# A nanobody against the helices and strands of a FeoA-like domain

The nanobody covered a mixed surface on its target, a ferrous iron transporter FeoA-like domain-containing protein. The site ran from the N-terminus across exposed strand residues to a glycine-containing loop and the neighbouring helices. All structures and binding outcomes here were computed, and none was measured at the bench.

Target sequence: MPLAFAKSGDVLTVIRIGGSPKVRSHLENLGITLGAPITVVQNTPSGIIVNIRDSRVAISMEMANKIFVQ

Starting nanobody: DVQLVESGGGLVQAGGSLRLSCAASGFIIRGSIMYWGRQAPGKGREWVSDIFPGDGKTYYASSVKGRFTISRDNAKNTLYLQMNNLKPEDTALYYCVKPDDSDDVDSDLVWGQGTQVTVSS

The two are predicted to dock like this:
């Protein structure tokens, strides 16, 4: 499931990262890696706020469409 | 010129089956993440199922798991959604999606026009 479809309060695991190698490297620097747990704090029309390893990260909707979670 | 064309929708009674097709052109479907989404009238978009390149793993929304099966035919460059035991709540416009794999952060997803599925009680 694309992260863009996740709802507030969801606890999810990263199963795939789409996009180019550059996009994937950027997401990895934010802690978004295969197998990483993500808690969705807020989903808004402009983007998604998540918790990753006790850090809050704002993800644009365009980037959220490249992150696949279960 | 990436294009996705959905077909196979129609009117079906509850408990019935349909197979949706998504003909892809301009890229090789085998190497891409692909997913089905749907949108019921007056509602937001809902994720239905995805299929991944390589291992070919598939995932399903809880509302369709055990009833729907995503698959692909690499020789025909076509994605499928087999829908069994259809319910009135499955009524929606169904569309296939290719996530963009470019470096452009403003890049849009590639969407098909959709195929209408209507399930009567």
């Amino acid at each position: 499931m694309p992260l863009a479809f996740a709802k507030s309060g969801d606890v999810l695991t990263v199963i795939r990262i789409g996009g180019s190698p550059k996009v994937r490297s950027h997401l990895e620097n934010l802690g978004i890696t295969l197998g990483a747990p993500i808690t969705v704090v807020q989903n808004t029309p402009s983007g998604i706020i998540v918790n990753i390893r006790d850090s809050r990260v704002a993800i644009s909707m365009e980037m959220a469409n490249k992150i696949f979670v279960q | 010129d990436v294009q996705l064309v959905e077909s196979g929708g129609g009117l079906v009674q509850a408990g019935g089956s349909l197979r949706l097709s998504c003909a892809a052109s301009g890229f090789i479907i085998r190497g891409s993440i692909m997913y089905w989404g749907r949108q019921a009238p007056g509602k937001g978009r809902e994720w239905v199922s995805d299929i991944f390149p390589g291992d070919g793993k598939t995932y399903y929304a809880s509302s369709v798991k055990g009833r729907f099966t995503i698959s692909r035919d690499n020789a025909k460059n076509t994605l499928y959604l087999q829908m069994n035991n259809l319910k009135p709540e499955d009524t929606a416009l169904y569309y296939c999606v290719k996530p963009d794999d470019s470096d452009d952060v403003d890049s849009d997803l590639v969407w098909g026009q959709g195929t209408q599925v209507t399930v009567s009680s």

Numbering is sequential along each chain and follows no antibody scheme. At the outset, binder I33, Y35, F52 and P99 gathered around target F68, while framework W47 lay against target M1, P2 and F5. CDR3 reached over the target loop at G19 and S20 toward the helices. Each round mutated the best design so far, called the parent.

## The target's N-terminus

In round 1, D50P in CDR2 lowered predicted affinity, and the parent was kept. The aspartate had hydrogen-bonded to the backbone of target M1, whereas proline rested against target F68. Binder Y35 and V105 picked up contacts with target N65 and H26, respectively, but F52 left target I15. The new contacts apparently could not replace a polar anchor at the N-terminus.

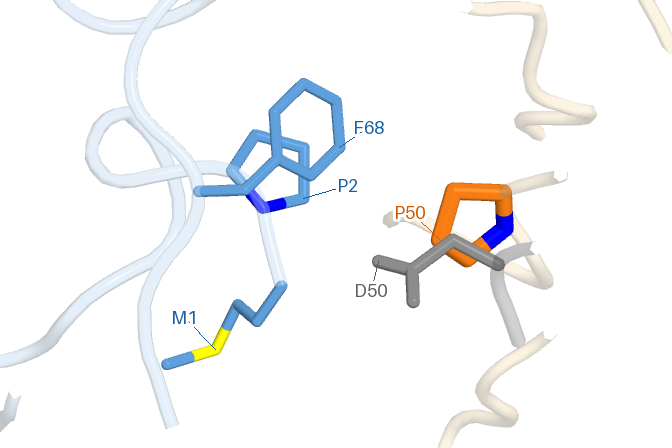
D50P beside target M1, P2 and F68, with the old side chain in gray, the new one in orange and target residues in blue. These views use one predicted model apiece and draw its polar contacts as dashes; a bond that most other predictions lack is treated as absent in the text.

## CDR3 along the helices

As a result of V105I and D106N in round 2, predicted affinity rose, and this design became the parent. Valine had reached only target M63, but the larger isoleucine also met V23 and H26. N106 merely grazed target E62. Fuller hydrophobic packing seemed the likelier cause, although the two mutations were not separated.

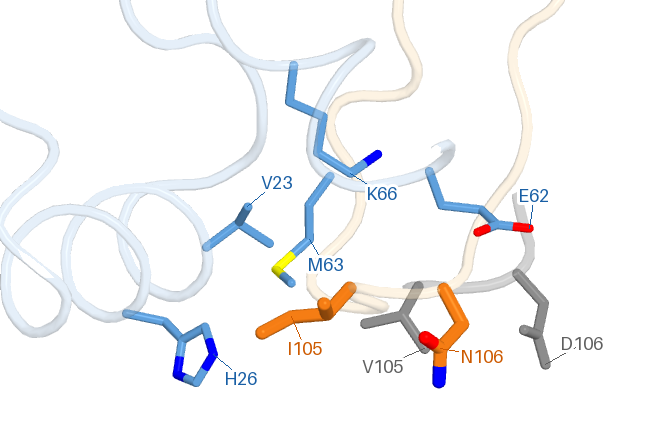
V105I and D106N with target V23, H26, E62, M63 and K66.

The computed effect of S107I in round 3 was weaker engagement, so it was dropped. Isoleucine could not keep serine's hydrogen bond to target K66, which formed a salt bridge with binder D100. Binder D55 also lost its salt bridge to target R16, and I105 left target H26. These indirect losses may have mattered more than the local one.

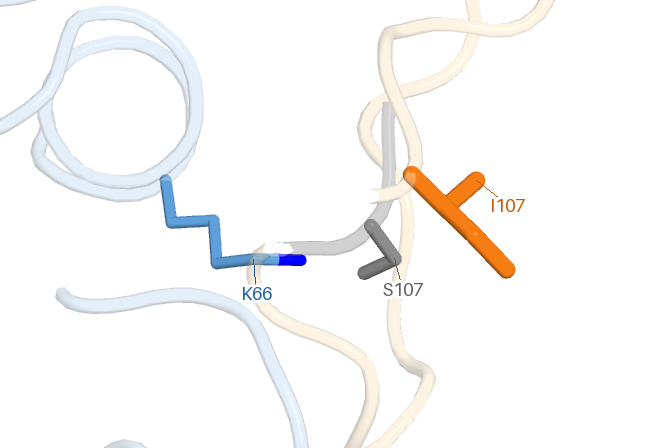
S107I next to target K66.

With P99V in round 4, predicted binding improved greatly, giving a new parent. Proline had touched target F68, and valine packed against both F68 and K66. Binder D100 gained a backbone hydrogen bond to target G19, and binder D50 settled against F68. Removing the proline ring plausibly let CDR3 fit the target loop while keeping a compact hydrophobic group in place.

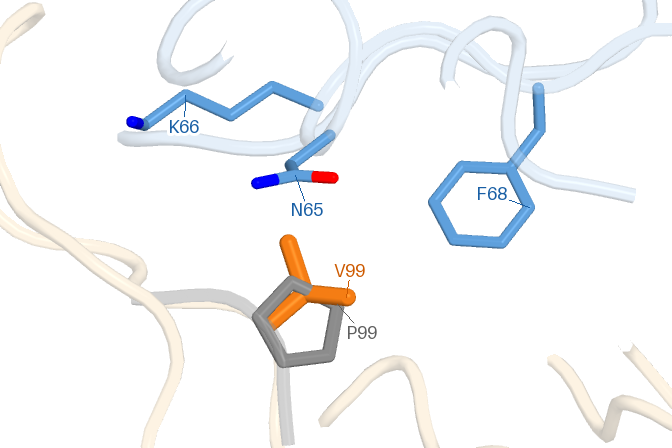
P99V among target N65, K66 and F68.

In round 5, D108P and L109P raised predicted affinity, and both were carried forward. The faint contact at 108 moved from target N65 to E62, while P109 lay against N65 as leucine had. Binder Y35 gained a hydrogen bond to target N65 and D100 packed against target K66, though S107 lost its side-chain bond to that lysine. The prolines may have helped by stiffening the loop.

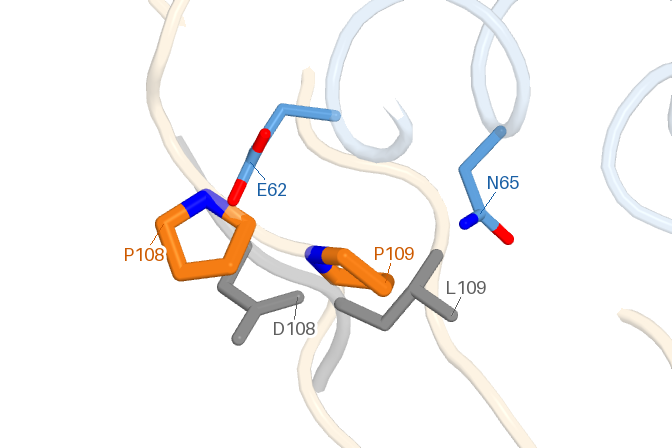
D108P and L109P near target E62 and N65.

After D103E and S107K in round 6, predicted affinity was essentially neither gained nor lost, and the parent stayed. E103 still leaned on target K22 but gave up aspartate's hydrogen bond to target S20. K107 kept the backbone bond to target K66, an interaction that needs no serine hydroxyl.

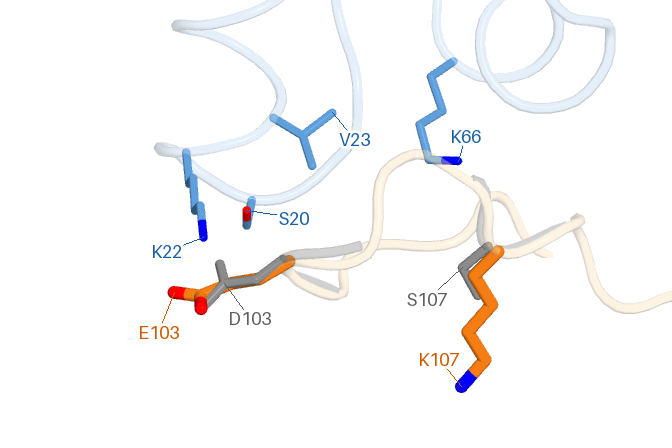
D103E and S107K with target S20, K22, V23 and K66.

## The strand face and adjoining loop

The modelled effect of F52K and N106D in round 7 was a large fall in engagement, and both were discarded. In CDR2, F52 had covered target I15, R16 and F68, whereas lysine only brushed R16. Binder Y35 also left F68, although D50 gained a salt bridge to R16. Position 106 remained peripheral, so the likelier cause was trading an aromatic ring for a positive charge beside an arginine.

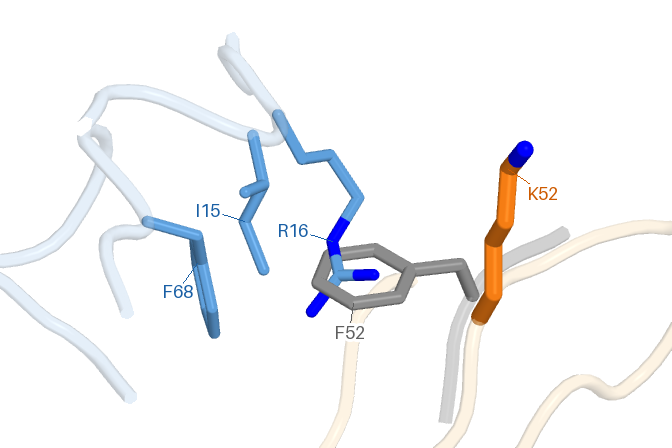
F52K facing target I15, R16 and F68.

With G31D and D100S in round 8, predicted binding held steady and the parent was unchanged. Position 31 in CDR1 made no lasting contact as either residue. S100 lost the packing against target K66 but preserved the bond to target G19, which ran through the main chain and so probably tolerated the swap.

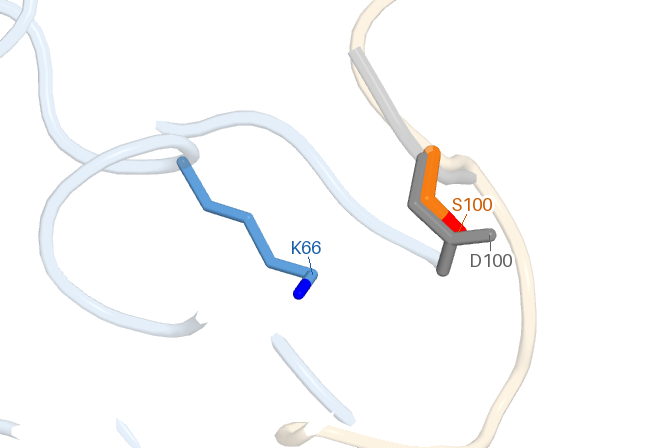
D100S beside target K66.

In round 9, F52L and D55W lowered predicted affinity and were not kept. Leucine retained target R16 but fell short of I15 and F68. Tryptophan removed the salt bridge from binder position 55 to R16 and found no stable partner. Either the smaller hydrophobic cover or the missing charge could have been responsible.

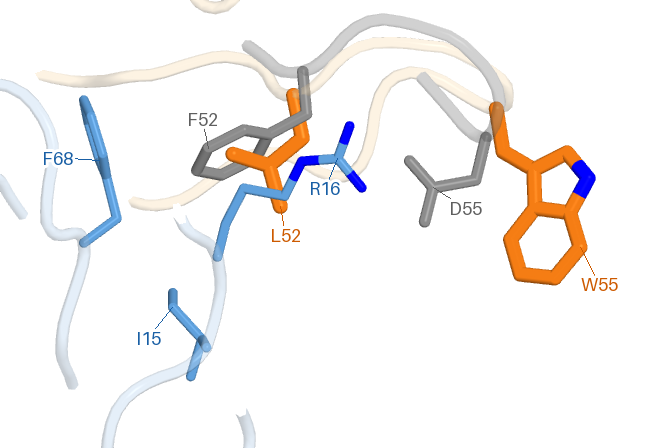
F52L and D55W with target I15, R16 and F68.

Y59F in round 10 brought no real gain or loss in computed affinity, so tyrosine stayed. Both rings rested on target I15, suggesting that the hydroxyl at this CDR2 position contributed little.

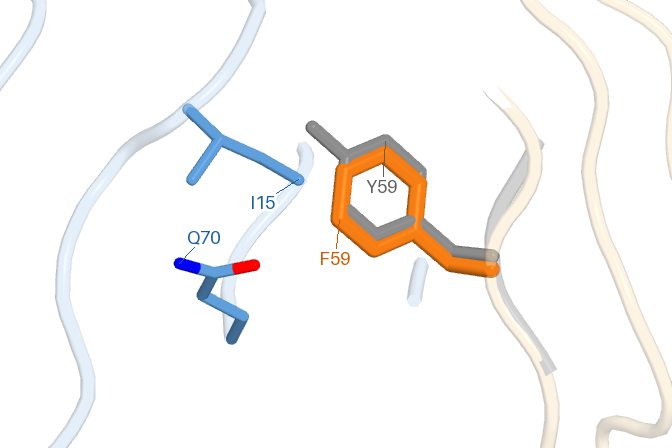
Y59F near target I15 and Q70.

The predicted effect of V99N and D103R in round 11 was far poorer engagement than the parent's, and neither was retained. N99 still touched target F68 and bonded to the backbone of N65, but no longer packed against K66. Binder Y35 and D50 both came off F68, and Y35 lost its bond to N65. R103 abandoned target S20 and K22, perhaps repelled by the lysine. With both patches disturbed, the blame could not be assigned to one mutation.

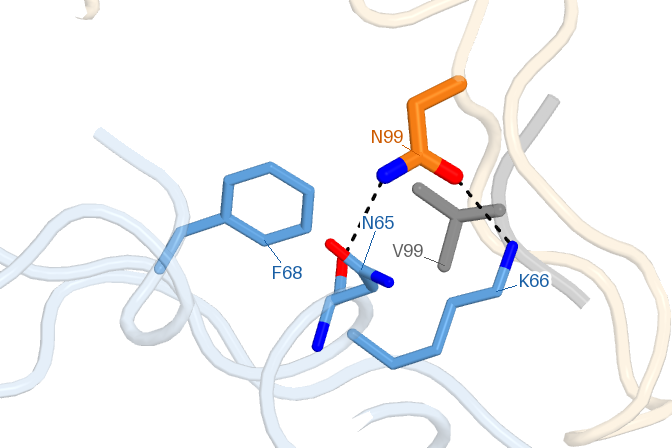
V99N among target N65, K66 and F68.

With I33M and N106H in round 12, modelled binding held about level, and the parent remained. Methionine in CDR1 kept target F68 and extended to I17 and G18, while H106 skimmed target S60 and E62 as asparagine had. The contacts did not explain why the extra reach brought no benefit.

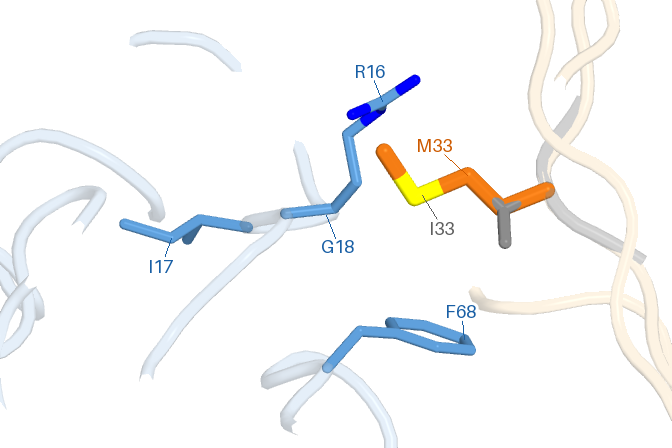
I33M with target R16, I17, G18 and F68.

## The helical edge

In round 13, I105Y and N106D left predicted affinity about unchanged and were not adopted. Tyrosine kept target V23, H26 and M63 and the backbone bond to K66, exchanging L27 for K22. D106 stayed at the margin near target E62. The helical patch seemed open enough to accept a ring in place of isoleucine.

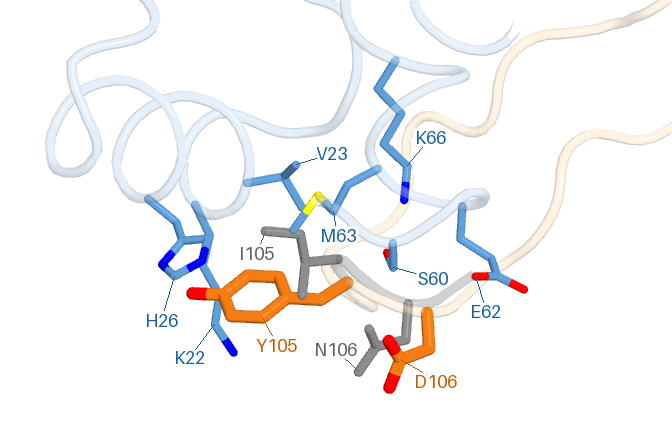
I105Y and N106D with target K22, V23, H26, S60, E62, M63 and K66.

As a result of N106Y and S107G in round 14, expected affinity neither rose nor fell appreciably, and the parent stood. Tyrosine made firmer contact with target S60, and glycine kept the backbone bond to target K66. Binder Y59 gained target Q70, but I105 slipped off target L27 and M63, so gains and losses may have cancelled.

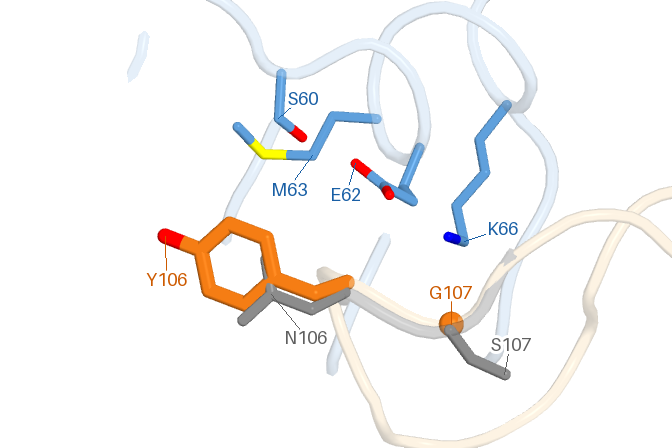
N106Y and S107G beside target S60, E62, M63 and K66.

The computed effect of P108H and P109T in round 15 was reduced engagement, so the prolines stayed. H108 hardly touched target E62, while T109 traded packing against target N65 for hydrogen bonds to E62. Binder D100 came close to that like-charged glutamate, and D101 and S102 lost their backbone pairing with target S20. This fitted the idea that the prolines held CDR3 in register.

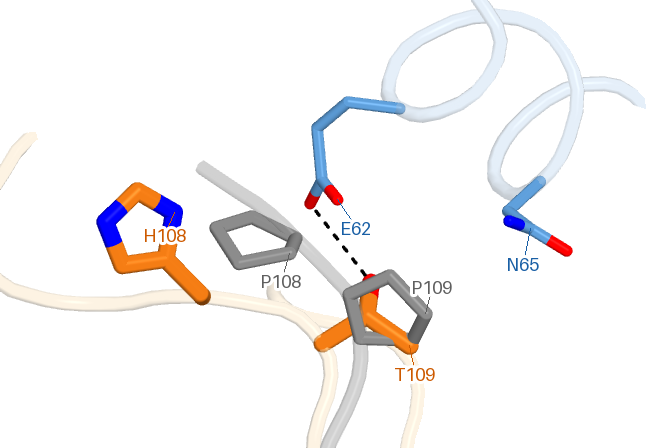
P108H and P109T near target E62 and N65.

## The cluster around target F68

With F52Y and N106T in round 16, predicted binding weakened, and the pair was set aside. Tyrosine kept phenylalanine's packing and added a hydrogen bond to the backbone of target M1, while T106 remained peripheral. However, binder Y35 and D50 lost target F68, and Y35 lost its bond to target N65. Accommodating the hydroxyl may have displaced these neighbours.

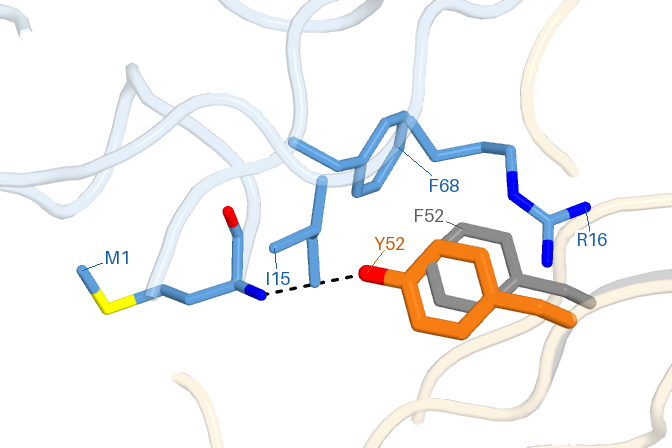
F52Y with target M1, I15, R16 and F68.

In round 17, D50T and P109N lowered predicted affinity and were dropped. Threonine touched target F68 but, like proline earlier, lacked the bond to target M1. N109 made only glancing contact with target N65, where proline had packed. Binder Y35 lost target N65 and F68, and F52 lost target I15. Either mutation could have loosened the cluster.

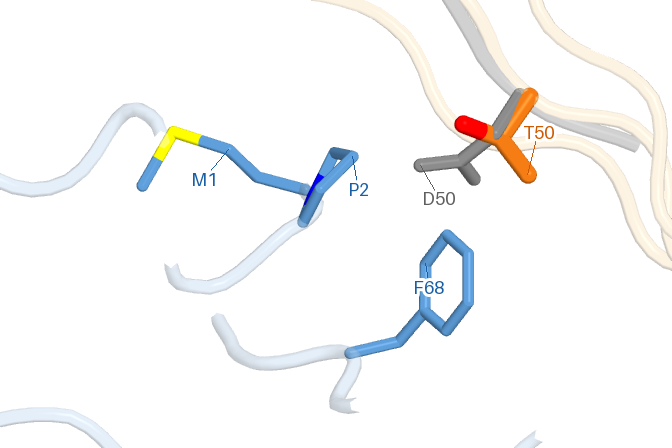
D50T beside target M1, P2 and F68.

## The whole interface

The best design came from round 5 and carried P99V, V105I, D106N, D108P and L109P. Its predicted binding was far better than that of the starting nanobody, and its interface was modelled with confidence.

Final nanobody: DVQLVESGGGLVQAGGSLRLSCAASGFIIRGSIMYWGRQAPGKGREWVSDIFPGDGKTYYASSVKGRFTISRDNAKNTLYLQMNNLKPEDTALYYCVKVDDSDDINSPPVWGQGTQVTVSS

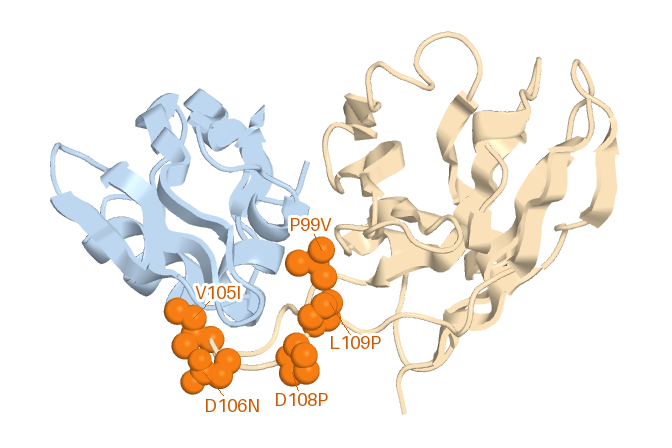
The final complex, with the target in pale blue, the binder in pale orange and side chains that differ from the start as orange spheres.

On the strand face, the predictions favored enclosing target F68 with binder I33, Y35, F52 and a compact hydrophobic residue at 99, where valine gave the only gain traced to a single mutation. They favored phenylalanine at 52, aspartate at 50 to hold the target's N-terminus beside binder W47, and probably an acid at 55 opposite target R16.

Along CDR3, they favored a bulky side chain such as isoleucine or tyrosine at 105, prolines at 108 and 109, and a backbone placed to bond with target G19, S20 and K66. Binder positions 31, 100 and 106 looked permissive. The changes to avoid, several seen only in paired mutations, were replacing D50 or F52, removing the prolines, and introducing asparagine at 99, arginine at 103 or isoleucine at 107. New hydrogen bonds did not improve predicted binding when they came at the expense of the packing around target F68 or the fit of the CDR3 backbone.